# Nanobody edits against a putative Fis-like DNA-binding protein

Target, a bacterial putative Fis-like DNA-binding protein (possibly one domain of it): MKDYIEKRLHDFIKRFKSSEGSNLYYALLREIEKPLLTMVLKETKGNQLEAAHILGLNRNTLRKKIKELNISLDNLK

Starting nanobody, numbered sequentially along the chain rather than by an antibody scheme: QVQLVESGGGLVQTGDSLRLSCAASGRTDSILAMGWFRQAPGKERELVAAITWLAGNTYYADFAKGRFTISRDNAKNMLYLRMSSLKPEDTAVYYCAAASRYGSPLKEESYNYWGQGTQVTVSS

A model of the two together, with the target as the first chain:
Amino acid sequence: MKDYIEKRLHDFIKRFKSSEGSNLYYALLREIEKPLLTMVLKETKGNQLEAAHILGLNRNTLRKKIKELNISLDNLK
Amino acid sequence: QVQLVESGGGLVQTGDSLRLSCAASGRTDSILAMGWFRQAPGKERELVAAITWLAGNTYYADFAKGRFTISRDNAKNMLYLRMSSLKPEDTAVYYCAAASRYGSPLKEESYNYWGQGTQVTVSS
Repeated sequence: MKDYIEKRLHDFIKRFKSSEGSNLYYALLREIEKPLLTMVLKETKGNQLEAAHILGLNRNTLRKKIKELNISLDNLK
Repeated sequence: QVQLVESGGGLVQTGDSLRLSCAASGRTDSILAMGWFRQAPGKERELVAAITWLAGNTYYADFAKGRFTISRDNAKNMLYLRMSSLKPEDTAVYYCAAASRYGSPLKEESYNYWGQGTQVTVSS
């Protein structure tokens, strides 16, 4: 598992270095955050209060991130 | 430094499917995200779908969800948009766009390279 994660990060960093980006930290966070939130929302079958609790976020913060990350709620059932 | 060429547009009927292609060339190793935008006559250009190169996350406009699929072929430097269940309101010029800087995939201003567009016309 550690080796797989490090390979993914290496590929991410290598691509970002070839780009014109200057915000690697936020780029990485956004790219990880979308699948993380999506998977937790699936586990709670779309229950955002329960998902927010698991994630350690308040309900309004989670709602904002769902909108900003374009997370589909239709396929969570 | 990045060139984008769209193809696959045309005239189709309501209910048909169509696949758009976008060939990227030049500094393609600098691309962090690509997307499809569309502009109908008299309307502002709007996002259809986007995909990030880093994690492969996909983003869709509400009208595209369930009907359109964005995909990429890294080996060929190709971006695709498969459109199904087409409606007359999908009639527009479709643009391929690429970003070499990280920003919101949903925002037009995040994209700094653009193709010339391909016309899609859906008849009743």

All structures and binding effects described here were predicted by computer, not measured in a laboratory.

Trial 1. In CDR2 of the starting nanobody, tryptophan 53, which lay against the target's Arg15, was changed to leucine. The modelled interaction got stronger, and this variant became the current lead. Leu53 still touched Arg15, and the binder's Tyr102 gained a contact with the target's Tyr26. A smaller side chain apparently sufficed beside the arginine and may have let the loops settle better.

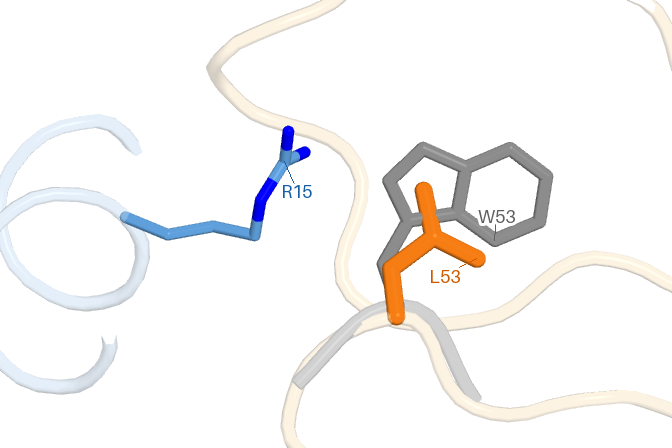
Tryptophan 53 to leucine beside the target's Arg15, with the old side chain in gray, the new one in orange and target residues in blue. The close-ups each come from a single predicted structure, whose polar contacts are dashed; the description keeps to bonds found in a majority of the models.

Trial 2. Serine 100 in CDR3 was changed to tryptophan. The serine had rested on Glu20, in a target loop, and made hydrogen bonds to it, including one between the two backbones. This edit was expected to hurt and was not kept. Trp100 touched the target's Ser19 and Glu20 but lost the hydrogen bonds, suggesting that nonpolar bulk was a poor substitute for them on this polar loop.

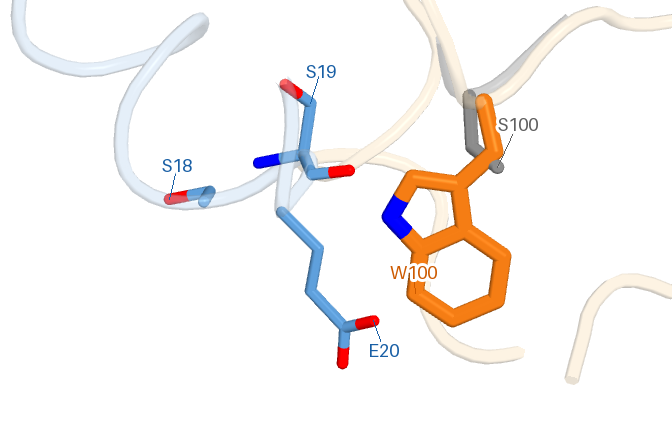
Serine 100 to tryptophan, with the target's Ser18, Ser19 and Glu20.

Trial 3. The next edit was asparagine 57 to lysine, in CDR2. Asn57 had hydrogen-bonded to the backbone of the target's Glu31 and leaned on its Lys34. The modelled interaction became much weaker, and the current lead stayed. No reliable bound structure emerged, so any explanation is tentative, but lysine may have been too long to keep the hydrogen bond and would have brought positive charge close to Lys34.

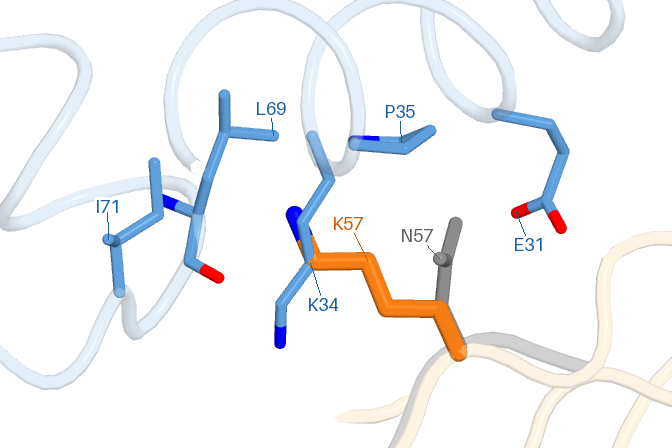
Asparagine 57 to lysine, overlaid on the earlier design's pose, with the target's Glu31, Lys34, Pro35, Leu69 and Ile71.

Trial 4. Serine 100, the CDR3 residue hydrogen-bonded to the target's Glu20, was changed to arginine. The modelled interaction was essentially unchanged, and the serine was retained. Arg100 preserved the backbone pairing with Glu20 and formed a salt bridge to it, while the binder's Arg27 lost its hydrogen bond to the target's Ser18. Gain and loss may have cancelled. Unlike tryptophan, arginine was a large residue that could still make polar contacts with this loop.

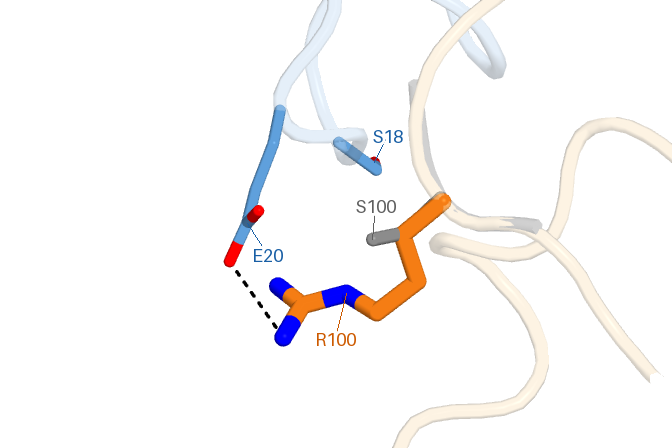
Serine 100 to arginine, with the target's Ser18 and Glu20.

Trial 5. Arginine 101 in CDR3, which in the current lead lay against the target's Glu20 and formed a salt bridge with it, was changed to isoleucine. This was expected neither to help nor to hurt, and it was not carried forward. Ile101 still touched Glu20, and the backbone of the binder's Tyr102 gained a hydrogen bond to the target's Asn23. Either the salt bridge contributed little or the new bond made up for it.

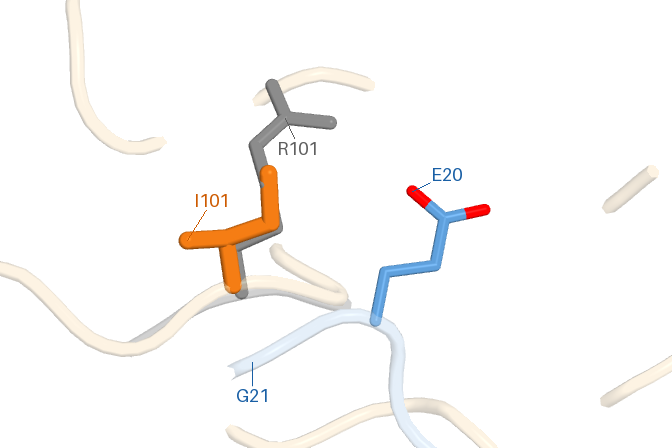
Arginine 101 to isoleucine, with the target's Glu20 and Gly21.

Trial 6. In CDR1, arginine 27 was changed to asparagine. The arginine had donated a hydrogen bond to the backbone of the target's Ser18. The modelled interaction weakened, so Arg27 stayed. Asn27 made no lasting contact with the target, and the binder's Asp29 and Tyr102 came away from the target's Ser18 and Tyr26, respectively. Asparagine was probably too short to reach across from this position.

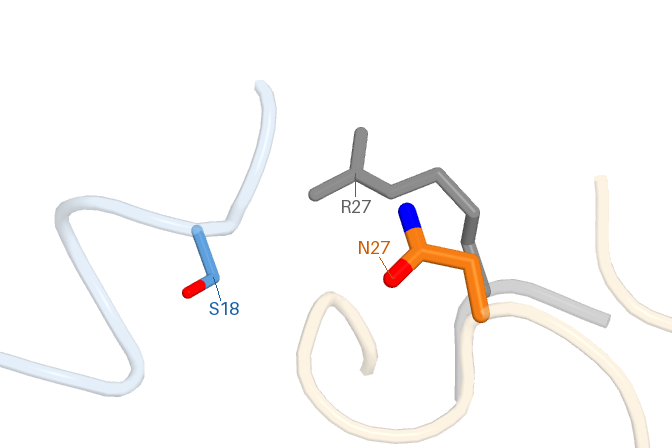
Arginine 27 to asparagine, with the target's Ser18.

Trial 7. Leucine 54 in CDR2 was changed to phenylalanine. The leucine had sat against Phe12, Arg15 and Glu31, on helices of the target. The edit was expected to hurt and was dropped. Phe54 touched the target's Arg8, Leu9, Phe12, Leu28 and Glu31, and its backbone hydrogen-bonded to Arg8. However, the binder's Tyr102 lost its hold on the target's Glu31, and Ser100 no longer rested on the target's Glu20. The ring's wider reach may have been too little to repay the disturbance to CDR3.

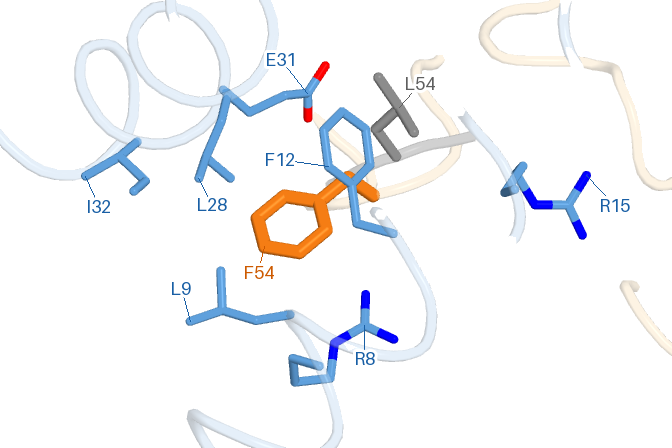
Leucine 54 to phenylalanine, with the target's Arg8, Leu9, Phe12, Arg15, Leu28, Glu31 and Ile32.

Trial 8. Leucine 53, in contact with the target's Arg15, was changed to tyrosine. The result was a weaker modelled interaction, and the leucine was retained. Tyr53 also lay on Arg15, but the binder's Tyr102 lost its contacts with the target's Tyr26 and Glu31. Both aromatic residues seen at position 53 fared worse than leucine, perhaps because a large ring here shifted the way the other loops met the target.

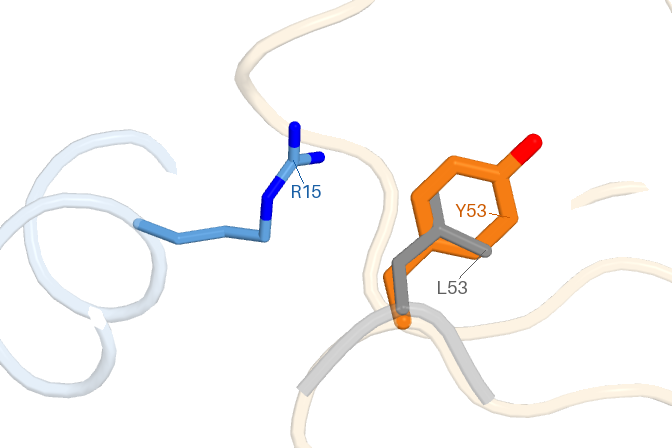
Leucine 53 to tyrosine, with the target's Arg15.

Trial 9. Asparagine 112 in CDR3, which only grazed the target's Glu20, was changed to histidine. The modelled interaction stayed about level, and the current lead was unchanged. His112 had no consistent contact with the target. With so little contact to begin with, there was probably little to lose.

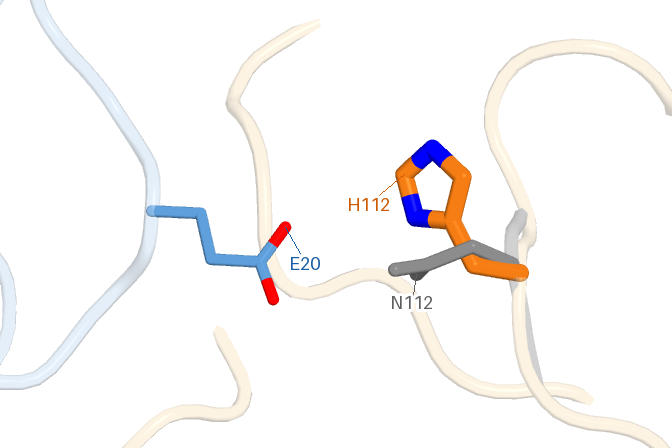
Asparagine 112 to histidine, with the target's Glu20.

Trial 10. Leucine 54, lying against the target's Phe12, Arg15 and Glu31, was changed to aspartate. This was expected to hurt badly, and the edit was discarded. The variant could not be placed on the target with confidence. Aspartate would have removed the nonpolar contact with Phe12 and put a negative charge near Glu31, costs that the nearby Arg15 presumably could not offset.

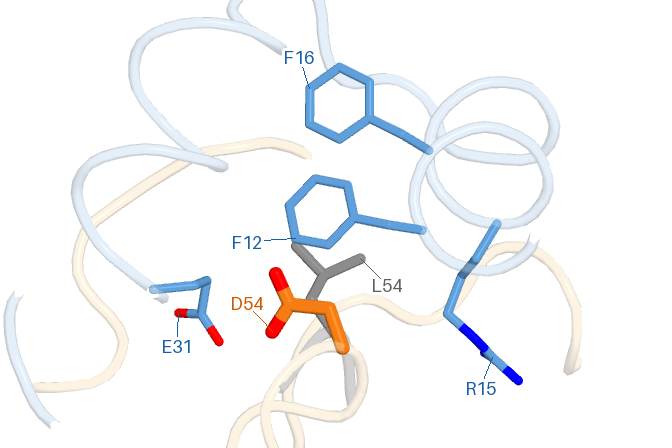
Leucine 54 to aspartate, overlaid on the earlier design's pose, with the target's Phe12, Arg15, Phe16 and Glu31.

Trial 11. Leucine 54, with the same contacts to the target's Phe12, Arg15 and Glu31, was changed to tryptophan. The modelled interaction strengthened, making this variant the current lead. Trp54 lay against the target's Arg8, Phe12, Leu28 and Glu31, and hydrogen-bonded to Arg8 through both its backbone and its side chain. In CDR3, Tyr102 left the target's Glu31 and reached its Asn23, Gly103 gained a backbone hydrogen bond to the target's Arg30, and Ser100 lost a hydrogen bond to the target's Glu20. Phenylalanine had also pulled Tyr102 off Glu31, so the difference may have come from tryptophan's larger ring, its NH donor and the new CDR3 contacts.

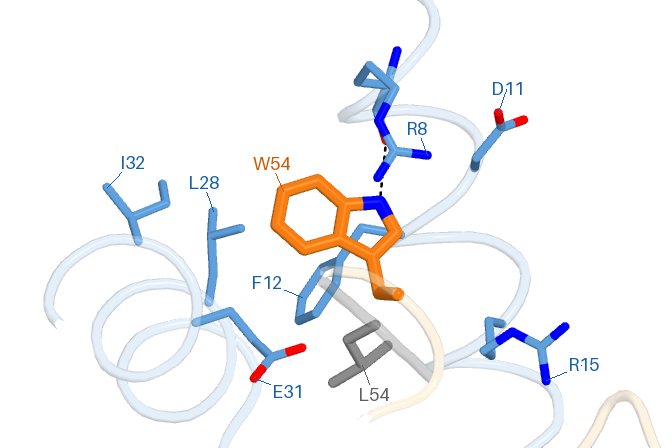
Leucine 54 to tryptophan, with the target's Arg8, Asp11, Phe12, Arg15, Leu28, Glu31 and Ile32.

Trial 12. Leucine 32 in CDR1, which nestled against the target's Arg15, Phe16 and Ser19, was changed to phenylalanine. The modelled interaction weakened sharply, and Leu32 stayed. Phe32 only brushed Arg15 and lost the other contacts, while the binder's Tyr102 came off the target's Asn23. The rigid ring probably did not fit the space that the branched leucine had filled.

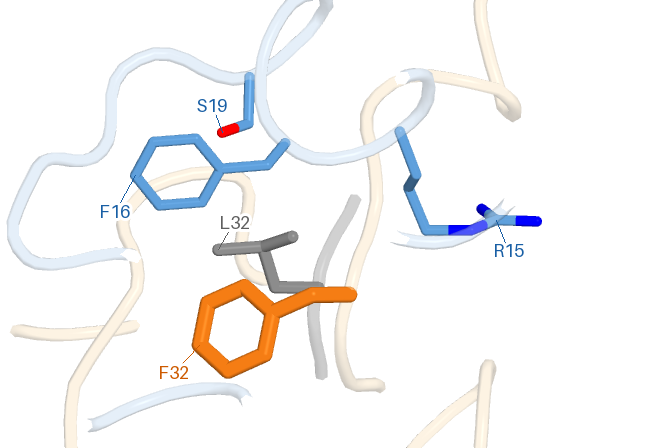
Leucine 32 to phenylalanine, with the target's Arg15, Phe16 and Ser19.

Trial 13. Serine 30 in CDR1 was changed to asparagine. The serine had made only glancing contact with the target's Ser18 and Ser19. The edit was expected to hurt and was left out. Asn30 pressed more fully on both serines, the binder's Trp54 reached the target's Ile32, and the binder's Ser100 regained its hydrogen bond to the target's Glu20. These were all gains, so the contacts did not explain the outcome.

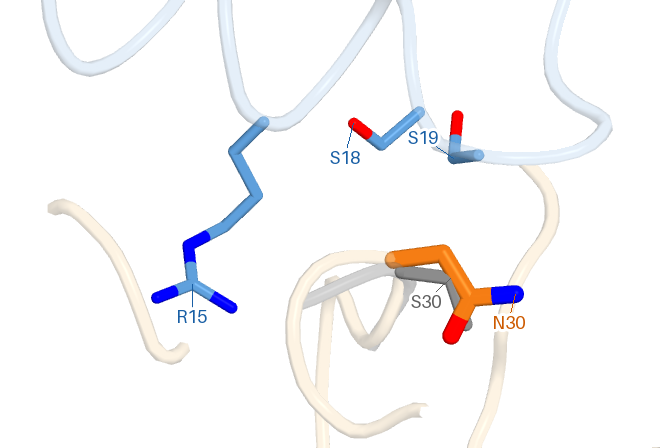
Serine 30 to asparagine, with the target's Arg15, Ser18 and Ser19.

Trial 14. Proline 105 in CDR3, which just skimmed the target's Arg30, was changed to leucine. The modelled interaction got weaker, and the proline was kept. Leu105 found no stable contact. Although the binder's Trp54 reached the target's Ile32, its Ala55 and Gly103 lost their backbone hydrogen bonds to the target's Glu31 and Arg30, and its Tyr102 left the target's Asn23. Proline restricts the backbone, so it may have been holding CDR3 in a useful shape.

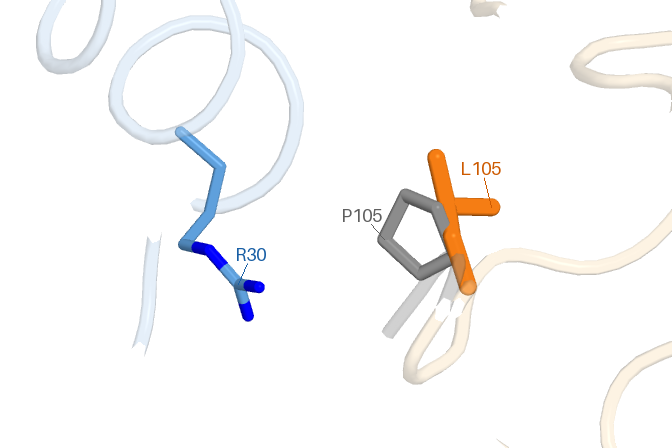
Proline 105 to leucine, with the target's Arg30.

Trial 15. Asparagine 57, hydrogen-bonded to the backbone of the target's Glu31 and resting on its Lys34, was changed to leucine. The expected effect was strongly harmful, and the current lead stood. Leu57 touched the target's Glu31, Lys34 and Pro35, and the binder's Ser100 recovered its hydrogen bond to the target's Glu20. Leucine, though similar in size to asparagine, could not hydrogen-bond through its side chain. Together with the lysine result, this suggested that position 57 needed a short polar group.

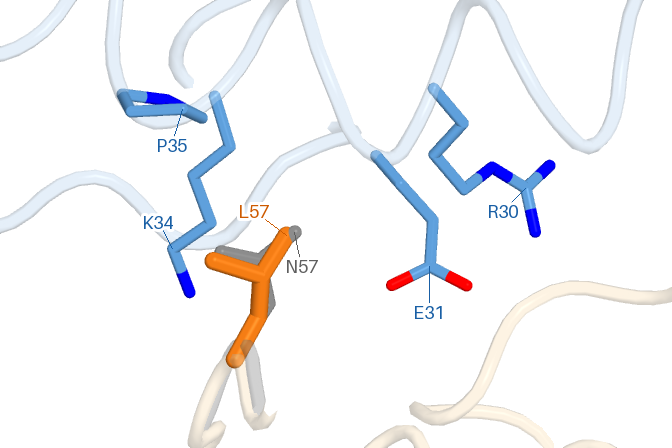
Asparagine 57 to leucine, with the target's Arg30, Glu31, Lys34 and Pro35.

Trial 16. Tyrosine 102 in CDR3 was changed to glycine. The tyrosine had spread across the target's Asn23, Tyr26, Ala27 and Arg30 and hydrogen-bonded to Arg30. This edit was expected to help, and the variant became the current lead. Gly102 bonded to Arg30 through its backbone, the binder's Ser100 gained hydrogen bonds to the target's Glu20 and to the backbone of its Gly21, and the binder's Trp54 reached the target's Ile32. Removing the ring may have let CDR3 lie closer to the target, with backbone bonds more than replacing the lost packing.

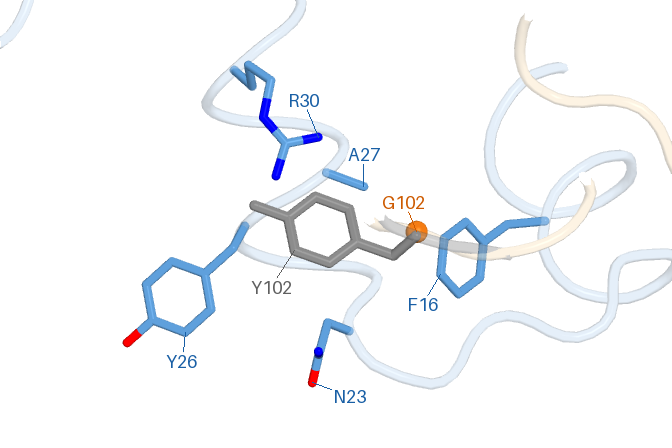
Tyrosine 102 to glycine, with the target's Phe16, Asn23, Tyr26, Ala27 and Arg30.

Trial 17. Serine 30, still in marginal contact with the target's Ser18 and Ser19, was changed to threonine. The modelled interaction hardly moved, so the serine remained. Thr30 settled against Ser18, but the binder's Arg27 lost its hydrogen bond to that residue and the binder's Leu53 came off the target's Arg15. The added contact may have roughly balanced these losses.

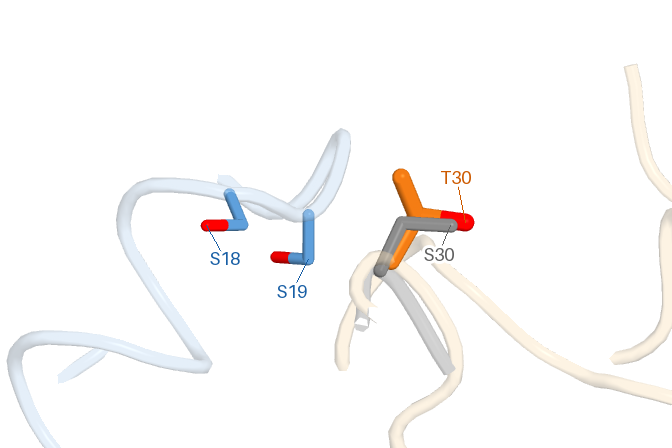
Serine 30 to threonine, with the target's Ser18 and Ser19.

Trial 18. Tryptophan 54 was changed to threonine. The tryptophan had hydrogen-bonded to the target's Arg8 and lain against its Arg8, Phe12, Leu28, Glu31 and Ile32. The modelled interaction became far weaker, and Trp54 was retained. Thr54 touched the target's Phe12 and Arg15 and hydrogen-bonded to its Glu31, but did not reach Arg8, Leu28 or Ile32. The binder's Asn112 and Tyr113 also lost hydrogen bonds that they had made to the target's Glu20 in the current lead. A small polar residue probably left much of this nonpolar patch uncovered.

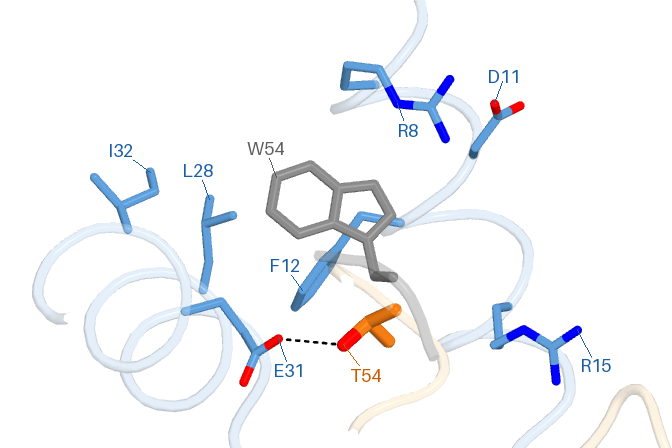
Tryptophan 54 to threonine, with the target's Arg8, Asp11, Phe12, Arg15, Leu28, Glu31 and Ile32.

The best design overall came from trial 16 and carried tryptophan 53 to leucine, leucine 54 to tryptophan and tyrosine 102 to glycine. Its modelled interaction was far stronger than that of the starting nanobody, and its interface was predicted with confidence.

Final nanobody: QVQLVESGGGLVQTGDSLRLSCAASGRTDSILAMGWFRQAPGKERELVAAITLWAGNTYYADFAKGRFTISRDNAKNMLYLRMSSLKPEDTAVYYCAAASRGGSPLKEESYNYWGQGTQVTVSS

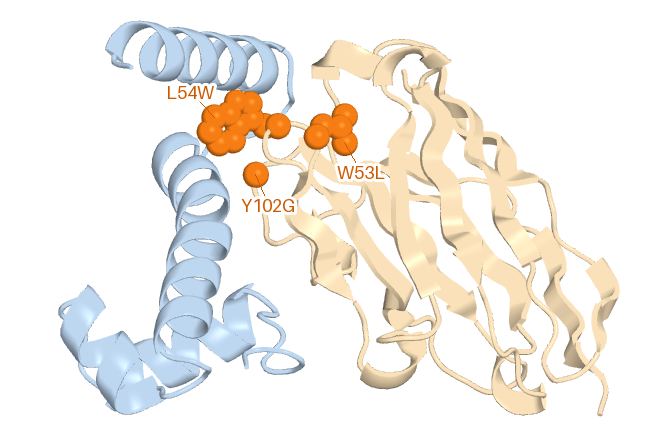
The whole final complex, with the target in pale blue, the binder in pale orange and the side chains that differ from the start as orange spheres.

In CDR2, the predictions favored tryptophan at position 54, covering the target's Phe12, Leu28 and Ile32 and hydrogen-bonding to its Arg8. Small polar or acidic residues there were expected to hurt greatly, and even phenylalanine fell short of leucine. Position 53 did better with leucine than with an aromatic ring against the target's Arg15. Position 57 favored asparagine, bonded to the target's Glu31, over lysine or leucine. The binder's Thr52, Ala55, Thr58, Tyr59 and Tyr60 extended the interface along the target's Glu31, Lys34, Leu69 and Asn70, but were never varied.

In CDR1, the predictions favored leucine over phenylalanine at position 32, against the target's Arg15, Phe16 and Ser19, and the long arginine over asparagine at position 27. Position 30 tolerated serine or threonine, but asparagine was expected to hurt.

In CDR3, the predictions favored glycine at position 102, where the loop's backbone met the target's Arg30, and proline at position 105. Position 100 suited serine or arginine, which kept polar contacts with the target's Glu20, rather than tryptophan. Positions 101 and 112 each tolerated the one edit tried. Overall, the modelled target favored a large ring on its nonpolar patch and well-placed hydrogen bonds around it, while added bulk elsewhere brought no predicted gain.